The target is a META domain-containing protein from Hyphomicrobium. Its site is a patchwork of loops, neighbouring strands and a little helix, addressed here by an antibody Fv.

Target sequence: MTDITWLAEDIEGRGVVDNVASTFRIDASGKLSGAGGCNRISGTAKIAGEKIAIAPPATTRMMCPPAVMDQEQKFLGALTRARSYKLEGSILRLQGEDGAELLRLVKSD

Starting Fv: VH: EVQLQQSGAELVRPGASVKLSCTASGFSISILGLHWVKQRPEQGLEWIGRINRRDGDAEYDPSFQGKATITADTSSNTAYLELSSLTSEDTAVYYCTRMGVEENFALKYWGQGTSVTVSS VL: DIQMTQSPASLSASVGETVTITCRASGNLYSLLAWYQQKQGKSPQLLVYNANNLADGVPSRFSGSGSGTQYSLKINSLQPEDFGSYYCQHSDSYGKFTFGGGTKLEVK

Predicted structure:
């Protein structure tokens, strides 16, 4: 799952705002980068087997329209709550501690 | 590598319709939709519309409502722009384009353009 | 709808000069503004997104700035390959795009 840019299609069953891309990429060293929707994000992640833990990402401080900011906050919250993942072809699913799906993402670019 | 390959030049008569195509490679159009942009000779860029990834409906600039029809075929990874009731004002180059992933709200990838000439 | 005014419409300059192109909007763009270069006979190319972020491969002599309703593209030390047309573009949160009227940058 590393060195791939993942694009969110769904955040906790509520989809995404059209044309607002929420993304992350984790490199081989565990460095996370991406876009929350409005702001650039950066941080660290640990991956072991099917387990994943993402420290709360740092963000830039742009102000965007409310719908964009709302998606960004939900995306970042879902990232920090993720505990495991399932990779099926080009689809990545992140699950929380209780096994509930937090994010569905697709391989992009 | 993301690429957008557009159909060839069209010479058409006034009153006819034309259907242009844009085939994507390196991504699925069901995940990231395509936009269409018009440029008349020696003029600026005009956004025509886009196809929504969420529900597959198209959204248009009001000035193109009724003139343009944007569709997609996900099985062939191809978007289409149909222009109806052609007039000399429709003579232009038409681009398909896609938003960047990290370049939010910006059109990063562009097709080569398709020239449409409407002449009697 | 937000209206955008790009100025100047045309500009003559010599290699080595510094030029500034502006884009003014009727409402707050939230820095969701991009700049494009188009050379004659070619497709537009993204230069700047989110007001001040350079796209990959764009020379550092290009810079974008601004916030709110006023934005600028600056080109330091013009090179021969910089002549052409430039466009600003805004996107709202619904995915509707609007281009400025463009600026032709011509060699003096």
């Amino acid at each position: 799952m590393t060195d791939i840019t993942w694009l969110a299609e769904d955040i906790e069953g509520r989809g995404v705002v059209d044309n607002v891309a929420s993304t992350f990429r984790i490199d081989a060293s565990g460095k996370l980068s991406g876009a929350g929707g409005c702001n650039r994000i950066s941080g660290t992640a640990k991956i072991a087997g099917e387990k994943i833990a993402i420290a709360p990402p740092a963000t830039t401080r742009m102000m965007c329209p409310p719908a964009v900011m709302d998606q960004e906050q939900k995306f970042l919250g879902a990232l920090t709550r993720a505990r495991s993942y399932k990779l099926e072809g080009s689809i990545l699913r992140l699950q929380g501690e209780d096994g509930a799906e937090l994010l569905r993402l697709v391989k992009s670019d | 590598e993301v690429q957008l390959q557009q159909s060839g030049a069209e010479l058409v008569r006034p009153g006819a319709s034309v259907k242009l195509s844009c085939t994507a490679s390196g991504f699925s159009i069901s995940i990231l939709g395509l936009h269409w942009v018009k440029q008349r000779p020696e003029q600026g860029l005009e956004w025509i519309g886009r196809i929504n990834r969420r529900d597959g409906d198209a959204e248009y600039d009001p000035s193109f409502q009724g003139k343009a029809t944007i569709t997609a075929d996900t099985s062939s990874n191809t978007a289409y722009l149909e222009l109806s009731s052609l007039t000399s004002e429709d003579t232009a180059v038409y681009y398909c384009t896609r938003m960047g992933v990290e370049e939010n709200f910006a059109l990063k990838y562009w097709g080569q353009g398709t020239s449409v000439t409407v002449s009697s | 709808d937000i209206q955008m005014t790009q100025s100047p419409a045309s500009l003559s300059a010599s290699v080595g000069e510094t030029v500034t192109i502006t884009c003014r909007a009727s409402g707050n763009l939230y820095s969701l503004l991009a700049w494009y270069q188009q050379k004659q006979g070619k497709s537009p190319q993204l230069l700047v997104y989110n007001a001040n972020n350079l796209a990959d491969g764009v020379p550092s002599r290009f810079s974008g700035s601004g916030s709110g309703t006023q934005y600028s593209l600056k080109i330091n030390s013009l090179q021969p390959e910089d002549f052409g047309s430039y466009y600003c573009q805004h996107s709202d949160s619904y995915g509707k795009f609007t281009f400025g009227g463009g600026t032709k940058l011509e060699v003096k």

Every structure and outcome described here is computed by a predictive model, and none has been measured. Antibody residues carry H: for the heavy chain or L: for the light, numbered sequentially along each; residues without a prefix belong to the target.

In the starting model, the heavy chain meets the loop from Asp18 to Ala21 and the strand residues Leu7, Arg40 and Val106, while the light chain lies along the loop from Met62 to Pro65. Each mutant is made from, and compared with, the best design so far, called the incumbent.

## Mutant 1: L:Ser93

Changing L:serine 93 to glutamine in CDR-L3 gives a better predicted binder. Both residues rest against Pro65, but glutamine also hydrogen-bonds to the backbone of Ala67, plausibly thanks to its longer reach. Elsewhere, H:Arg53 gains a hydrogen bond to the Asp18 backbone and L:Leu32 meets Pro65, while H:Asn104 loses its packing against Ala21. This mutant becomes the incumbent.

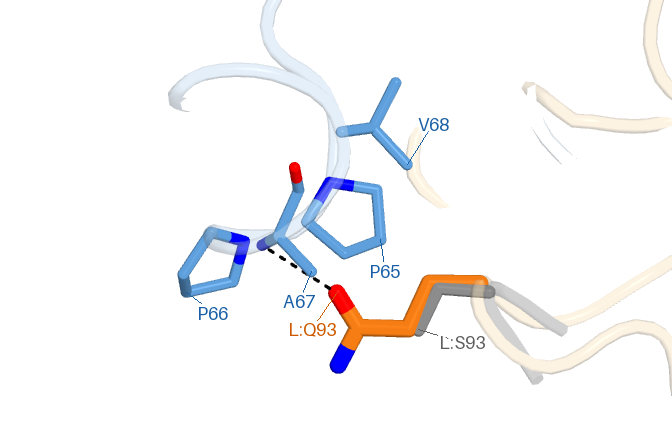
L:serine 93 (gray) to glutamine (orange), with target residues Pro65 to Val68 in blue. Throughout, dashed lines are the polar contacts of just the one model drawn; a bond that most other predictions lack is treated as absent in the text.

## Mutant 2: L:Gly95

The mutation of L:glycine 95 to aspartate, also in CDR-L3, is predicted to impair binding severely. The glycine only grazes Asn19, and the mutant cannot be placed reliably on the target. The loop may need glycine's backbone freedom or lack room for a side chain, but there are no new contacts to judge by.

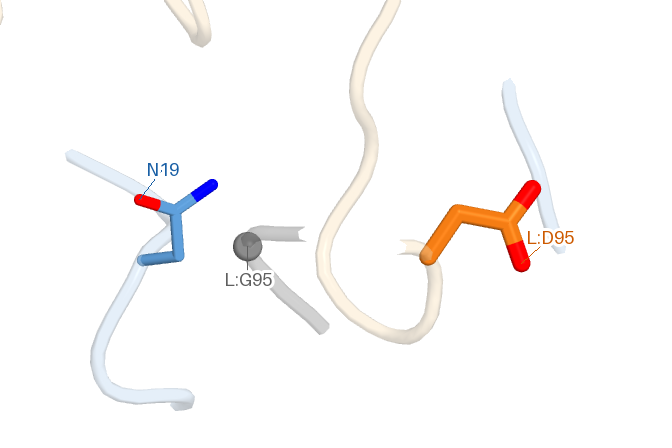
L:glycine 95 to aspartate near Asn19, with the mutant overlaid on the incumbent's pose.

## Mutant 3: H:Arg53 and L:Gly95

Combining H:arginine 53 to tyrosine in CDR-H2 with L:glycine 95 to asparagine makes a far poorer predicted binder. The arginine forms a salt bridge and hydrogen bonds with Asp18, whose charge tyrosine cannot complement. No trustworthy arrangement of the complex emerges. Either mutation could be responsible, although the same thing happens when the glycine alone is replaced.

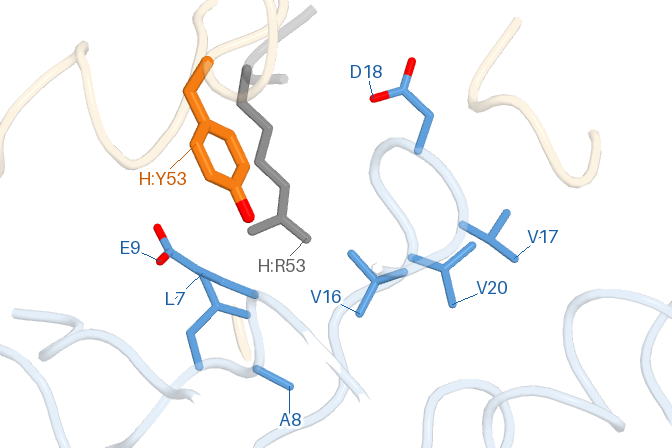
H:arginine 53 to tyrosine, with Leu7, Ala8 and Asp18 among the target residues drawn.

## Mutant 4: L:Tyr49

Predicted binding is essentially unchanged by the framework mutation L:tyrosine 49 to phenylalanine. Either ring makes only glancing contact with Arg40, so the hydroxyl seems to contribute little in this design. Separately, H:Arg54 comes close to the similarly charged Arg104. The incumbent keeps its tyrosine.

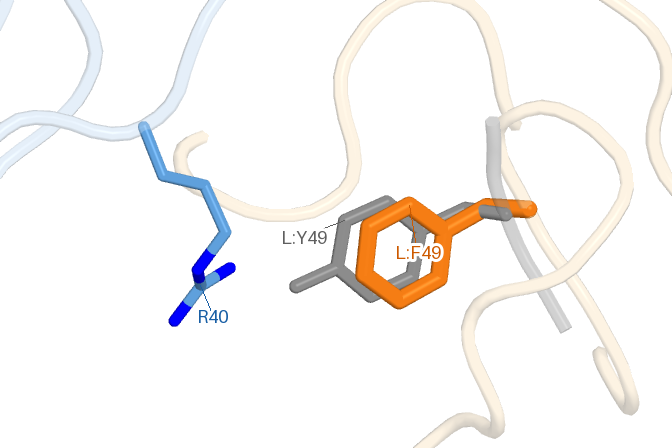
L:tyrosine 49 to phenylalanine beside Arg40.

## Mutant 5: L:Leu32

Mutating L:leucine 32 to glycine in CDR-L1 greatly impairs predicted binding. Leucine lies against the Pro65 ring, and without it the model finds no dependable placement for the antibody. Glycine probably removes a useful hydrophobic surface and may also loosen the loop.

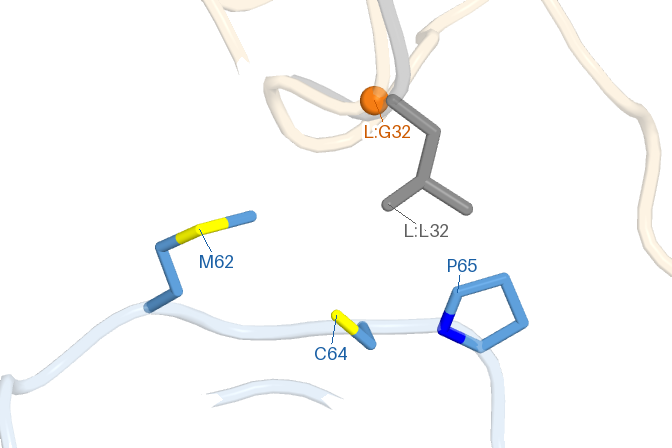
L:leucine 32 to glycine near Met62, Cys64 and Pro65, with the mutant overlaid on the incumbent's pose.

## Mutant 6: L:Tyr30

A poorer predicted binder results from changing L:tyrosine 30 to asparagine in CDR-L1. Tyrosine spans Cys64 and Pro65, whereas asparagine covers only the proline, and the hydrogen bond from H:Arg53 to the Asp18 backbone also disappears. A small polar amide seems less suited than a broad ring to this nonpolar stretch.

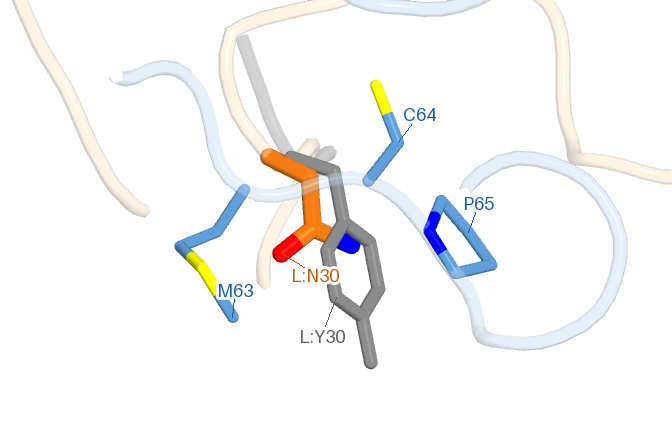
L:tyrosine 30 to asparagine beside Met63, Cys64 and Pro65.

## Mutant 7: L:Leu32

Changing L:leucine 32 to asparagine is predicted to impair binding. Packing against Pro65 gives way to a faint contact with Met62. The hydrogen bonds from H:Arg53 and L:Gln93 to the target backbone lapse, as does the contact of H:Val101 with Thr23, although H:Tyr109 gains a hydrogen bond to Asp109. Asparagine is nearer leucine's size than glycine is and costs less, suggesting that both bulk and nonpolar character matter here.

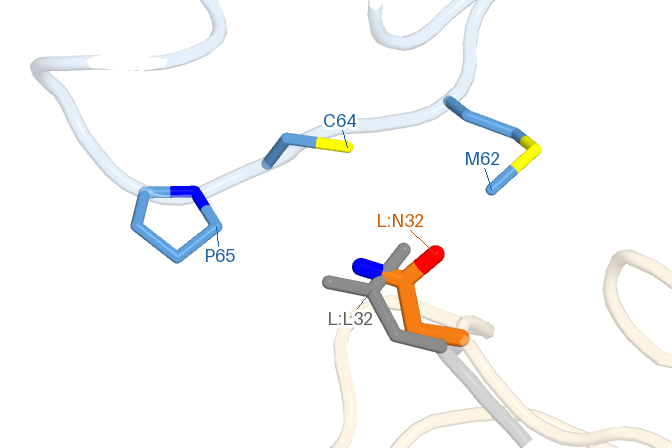
L:leucine 32 to asparagine beside Met62, Cys64 and Pro65.

## Mutant 8: H:Ile31 and L:Leu29

Together, H:isoleucine 31 to valine in CDR-H1 and L:leucine 29 to isoleucine in CDR-L1 are predicted to improve binding. Valine keeps the hydrophobic contact with Val106, and neither residue at L:29 consistently reaches the target. The contacts do not explain the gain, and neither mutation can be credited alone. Both pass into the new incumbent.

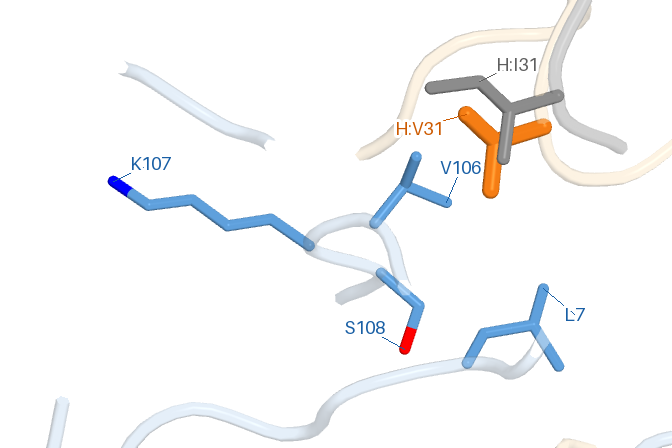
H:isoleucine 31 to valine near Leu7, Val106, Lys107 and Ser108.

## Mutant 9: H:Arg53

With H:arginine 53 to valine, the Fv is a poorer predicted binder. In the incumbent, arginine lies against Leu7 and hydrogen-bonds to the backbones of Ala8 and Asp18. Valine makes no lasting contact, presumably because its side chain is short and cannot donate hydrogen bonds.

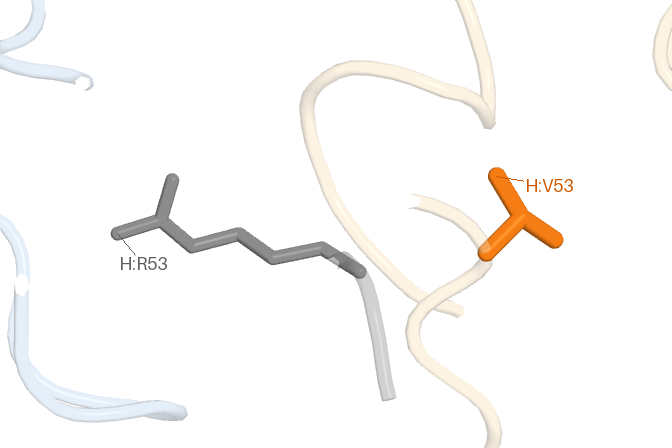
H:arginine 53 to valine, with the incumbent overlaid on the mutant's pose and no target residue near enough to draw.

## Mutant 10: H:Met99 and H:Phe105

The CDR-H3 pair H:methionine 99 to histidine and H:phenylalanine 105 to tryptophan sharply impairs predicted binding. Histidine retains little of methionine's contact with Asn19. Tryptophan keeps Val20 but gives up Val68, instead leaning on Asn19 and hydrogen-bonding to its backbone. H:Arg53 and H:Asn104 lose their bonds to the backbones of Asp18 and Ala21, respectively. The larger ring may fit poorly between the valines, though its effect cannot be separated from that of the histidine.

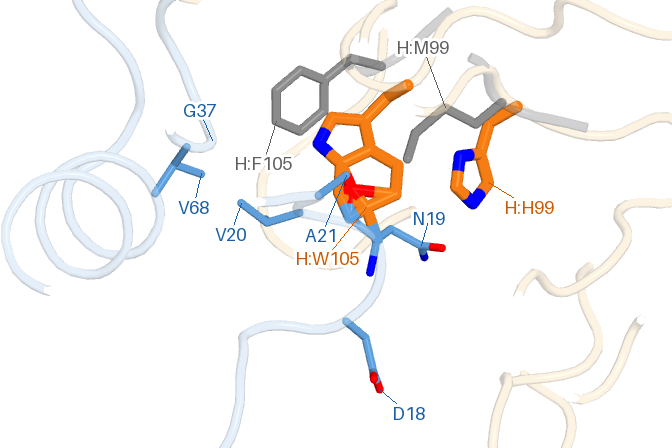
H:methionine 99 to histidine and H:phenylalanine 105 to tryptophan near Asn19, Val20, Ala21 and Val68.

## Mutant 11: H:Leu32 and L:Tyr30

Pairing H:leucine 32 to tyrosine in CDR-H1 with L:tyrosine 30 to phenylalanine yields a poorer predicted binder. Phenylalanine preserves the contacts with Cys64 and Pro65. The new H:Tyr32 still meets Leu7 and adds packing and a hydrogen bond at Ser108, but the salt bridge between H:Arg98 and Asp109 is lost. The bulkier heavy-chain residue may disturb that pairing, although a cost from the light-chain mutation is not excluded.

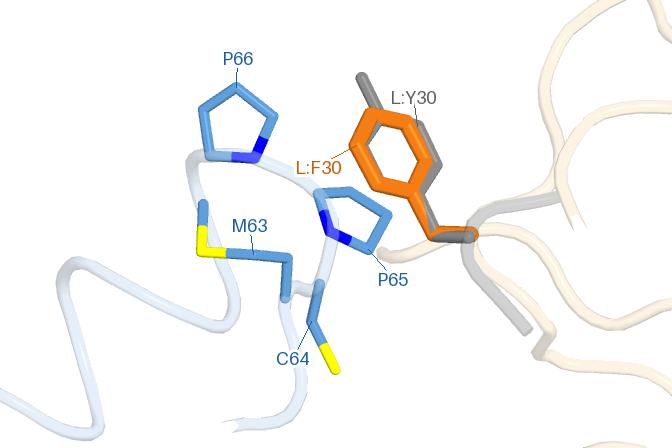
L:tyrosine 30 to phenylalanine alongside target residues Met63 to Pro66.

## Mutant 12: H:Phe105 and L:Ser91

Predicted binding falls steeply when H:phenylalanine 105 to leucine accompanies L:serine 91 to valine in CDR-L3. Leucine touches Asn19 and Val20 but misses Val68, while valine lacks the hydroxyl for serine's hydrogen bond to Asn19. H:Asn104 gains packing against Ala21, yet H:Arg53 and L:Gln93 lose their bonds to the Asp18 and Ala67 backbones. Each mutated position gives up an interaction, so both may contribute.

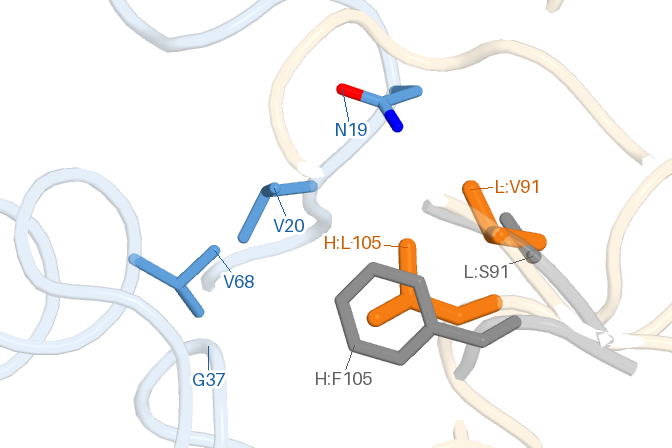
H:phenylalanine 105 to leucine and L:serine 91 to valine near Asn19, Val20, Gly37 and Val68.

## Mutant 13: H:Arg53 and H:Phe105

The mutant carrying H:arginine 53 to serine and H:phenylalanine 105 to leucine is a much poorer predicted binder. Serine holds none of arginine's contacts with Leu7, Ala8 and Asp18. Leucine meets Asn19 in place of Val20 and Val68, and H:Asn52 slips off Asp18. Both side chains appear too small for their predecessors' roles, though their shares of the loss are unknown.

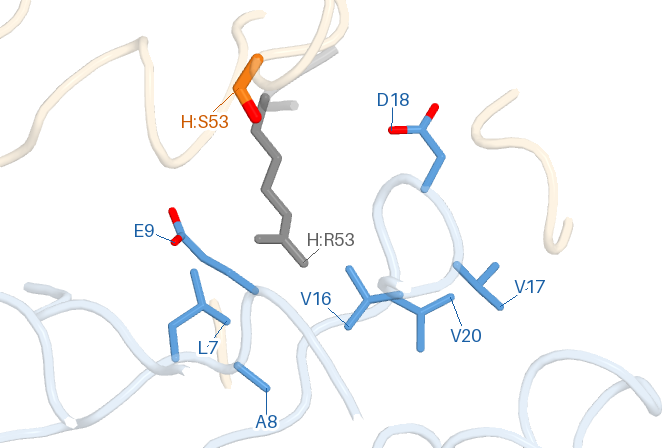
H:arginine 53 to serine, shown with target residues including Leu7, Ala8 and Asp18.

## Mutant 14: H:Leu32 and L:Gln93

Joining H:leucine 32 to tyrosine with L:glutamine 93 to isoleucine is predicted to impair binding greatly. Tyrosine trades Leu7 for Ser108. Isoleucine keeps Pro65 and adds Val17, Val68 and a main-chain hydrogen bond with Asn19, but forfeits the bond to Ala67. Meanwhile, Asp18 loses its packing with H:Asn52 and its backbone bond from H:Arg53. The salt bridge from H:Arg98 to Asp109 breaks, as in the other H:Tyr32 mutant. The new contacts apparently do not repay those displaced.

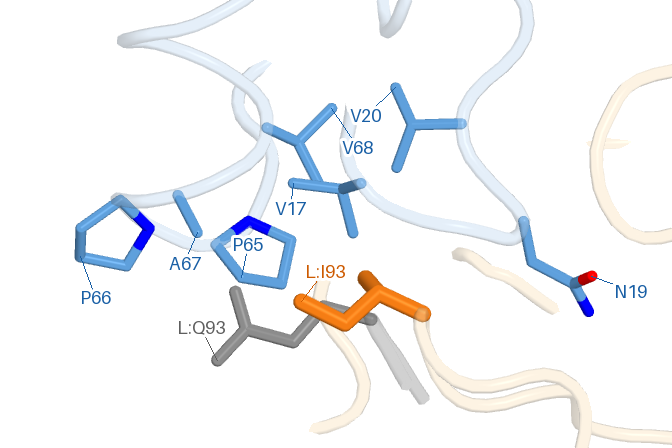
L:glutamine 93 to isoleucine near Val17, Asn19, Pro65, Ala67 and Val68.

## Mutant 15: H:Glu102 and L:Phe97

Combining H:glutamate 102 to leucine in CDR-H3 with L:phenylalanine 97 to tyrosine in CDR-L3 makes a far better predicted binder. Glutamate, paired with Arg40 in the starting model, only skims Gly34 and Ala35 in the incumbent; leucine settles against Gly34. Tyrosine turns a marginal contact with Asn19 into packing and a hydrogen bond.

Elsewhere, H:Arg50 gains a hydrogen bond to Asn19, H:Arg53 forms a salt bridge with Asp18, and the H:Val101 backbone bonds to Thr23, although L:Gln93 lets go of Ala67. Removing a poorly partnered charge and supplying a hydroxyl to an amide are both plausible benefits, but neither is tested alone. Both mutations enter the incumbent.

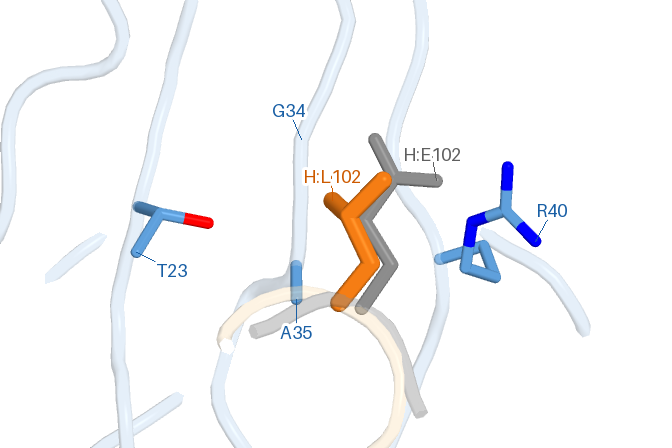
H:glutamate 102 to leucine near Thr23, Gly34, Ala35 and Arg40.

## Mutant 16: H:Asn104 and L:Gln93

A large loss in predicted binding follows H:asparagine 104 to phenylalanine in CDR-H3 together with L:glutamine 93 to leucine. In the incumbent, the asparagine hydrogen-bonds to the backbones of Ala21 and Gly37, and the glutamine rests on Pro65. The mutant's position on the target is too uncertain to read contacts from. A bulky ring unable to replace the amide's bonds is a likely cause, but leucine may contribute too.

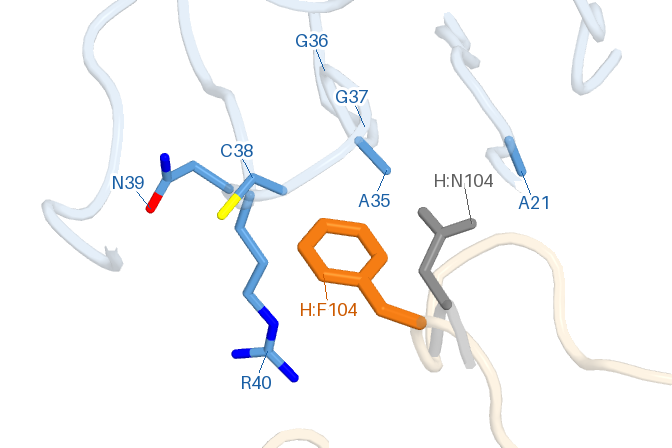
H:asparagine 104 to phenylalanine near Ala21 and the target stretch from Ala35 to Arg40.

## The resulting design

The best design overall is mutant 15, a far better predicted binder than the starting Fv, with a confidently modelled interface. It carries H:isoleucine 31 to valine, H:glutamate 102 to leucine, L:leucine 29 to isoleucine, L:serine 93 to glutamine and L:phenylalanine 97 to tyrosine.

Final Fv: VH: EVQLQQSGAELVRPGASVKLSCTASGFSISVLGLHWVKQRPEQGLEWIGRINRRDGDAEYDPSFQGKATITADTSSNTAYLELSSLTSEDTAVYYCTRMGVLENFALKYWGQGTSVTVSS VL: DIQMTQSPASLSASVGETVTITCRASGNIYSLLAWYQQKQGKSPQLLVYNANNLADGVPSRFSGSGSGTQYSLKINSLQPEDFGSYYCQHSDQYGKYTFGGGTKLEVK

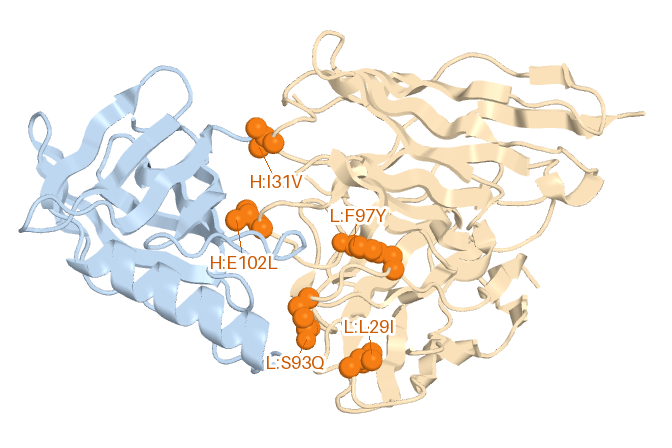
The final complex, with the target pale blue, the antibody pale orange and side chains that differ from the start as orange spheres.

## What the target asks of a binder

The predictions favor a polar network around Asp18 and Asn19. A long, positive side chain at H:53 serves the aspartate and nearby backbone, while H:Arg50 and the hydroxyls of L:Ser91 and L:Tyr97 engage the asparagine. The small amide of H:Asn104 suits the backbone at Ala21 and Gly37, and H:Arg98 complements Asp109.

Around this network, they favor closely fitted nonpolar groups: phenylalanine at H:105 against Val20 and Val68, an aromatic ring at L:30 and leucine at L:32 around Pro65, and aliphatic residues at H:31, H:32 and H:102 against Val106, Leu7 and Gly34. Glutamine is preferred to serine at L:93, although its bond to Ala67 does not persist.

The clearest changes to avoid are a small or polar residue at L:32, loss of the ring at L:30, a short side chain at H:53 and replacement of L:Gly95. Paired mutations argue less directly against resizing H:Phe105 or putting aromatic bulk at H:32 or H:104. In these predictions, a new contact is worth little if established ones must break to make room for it.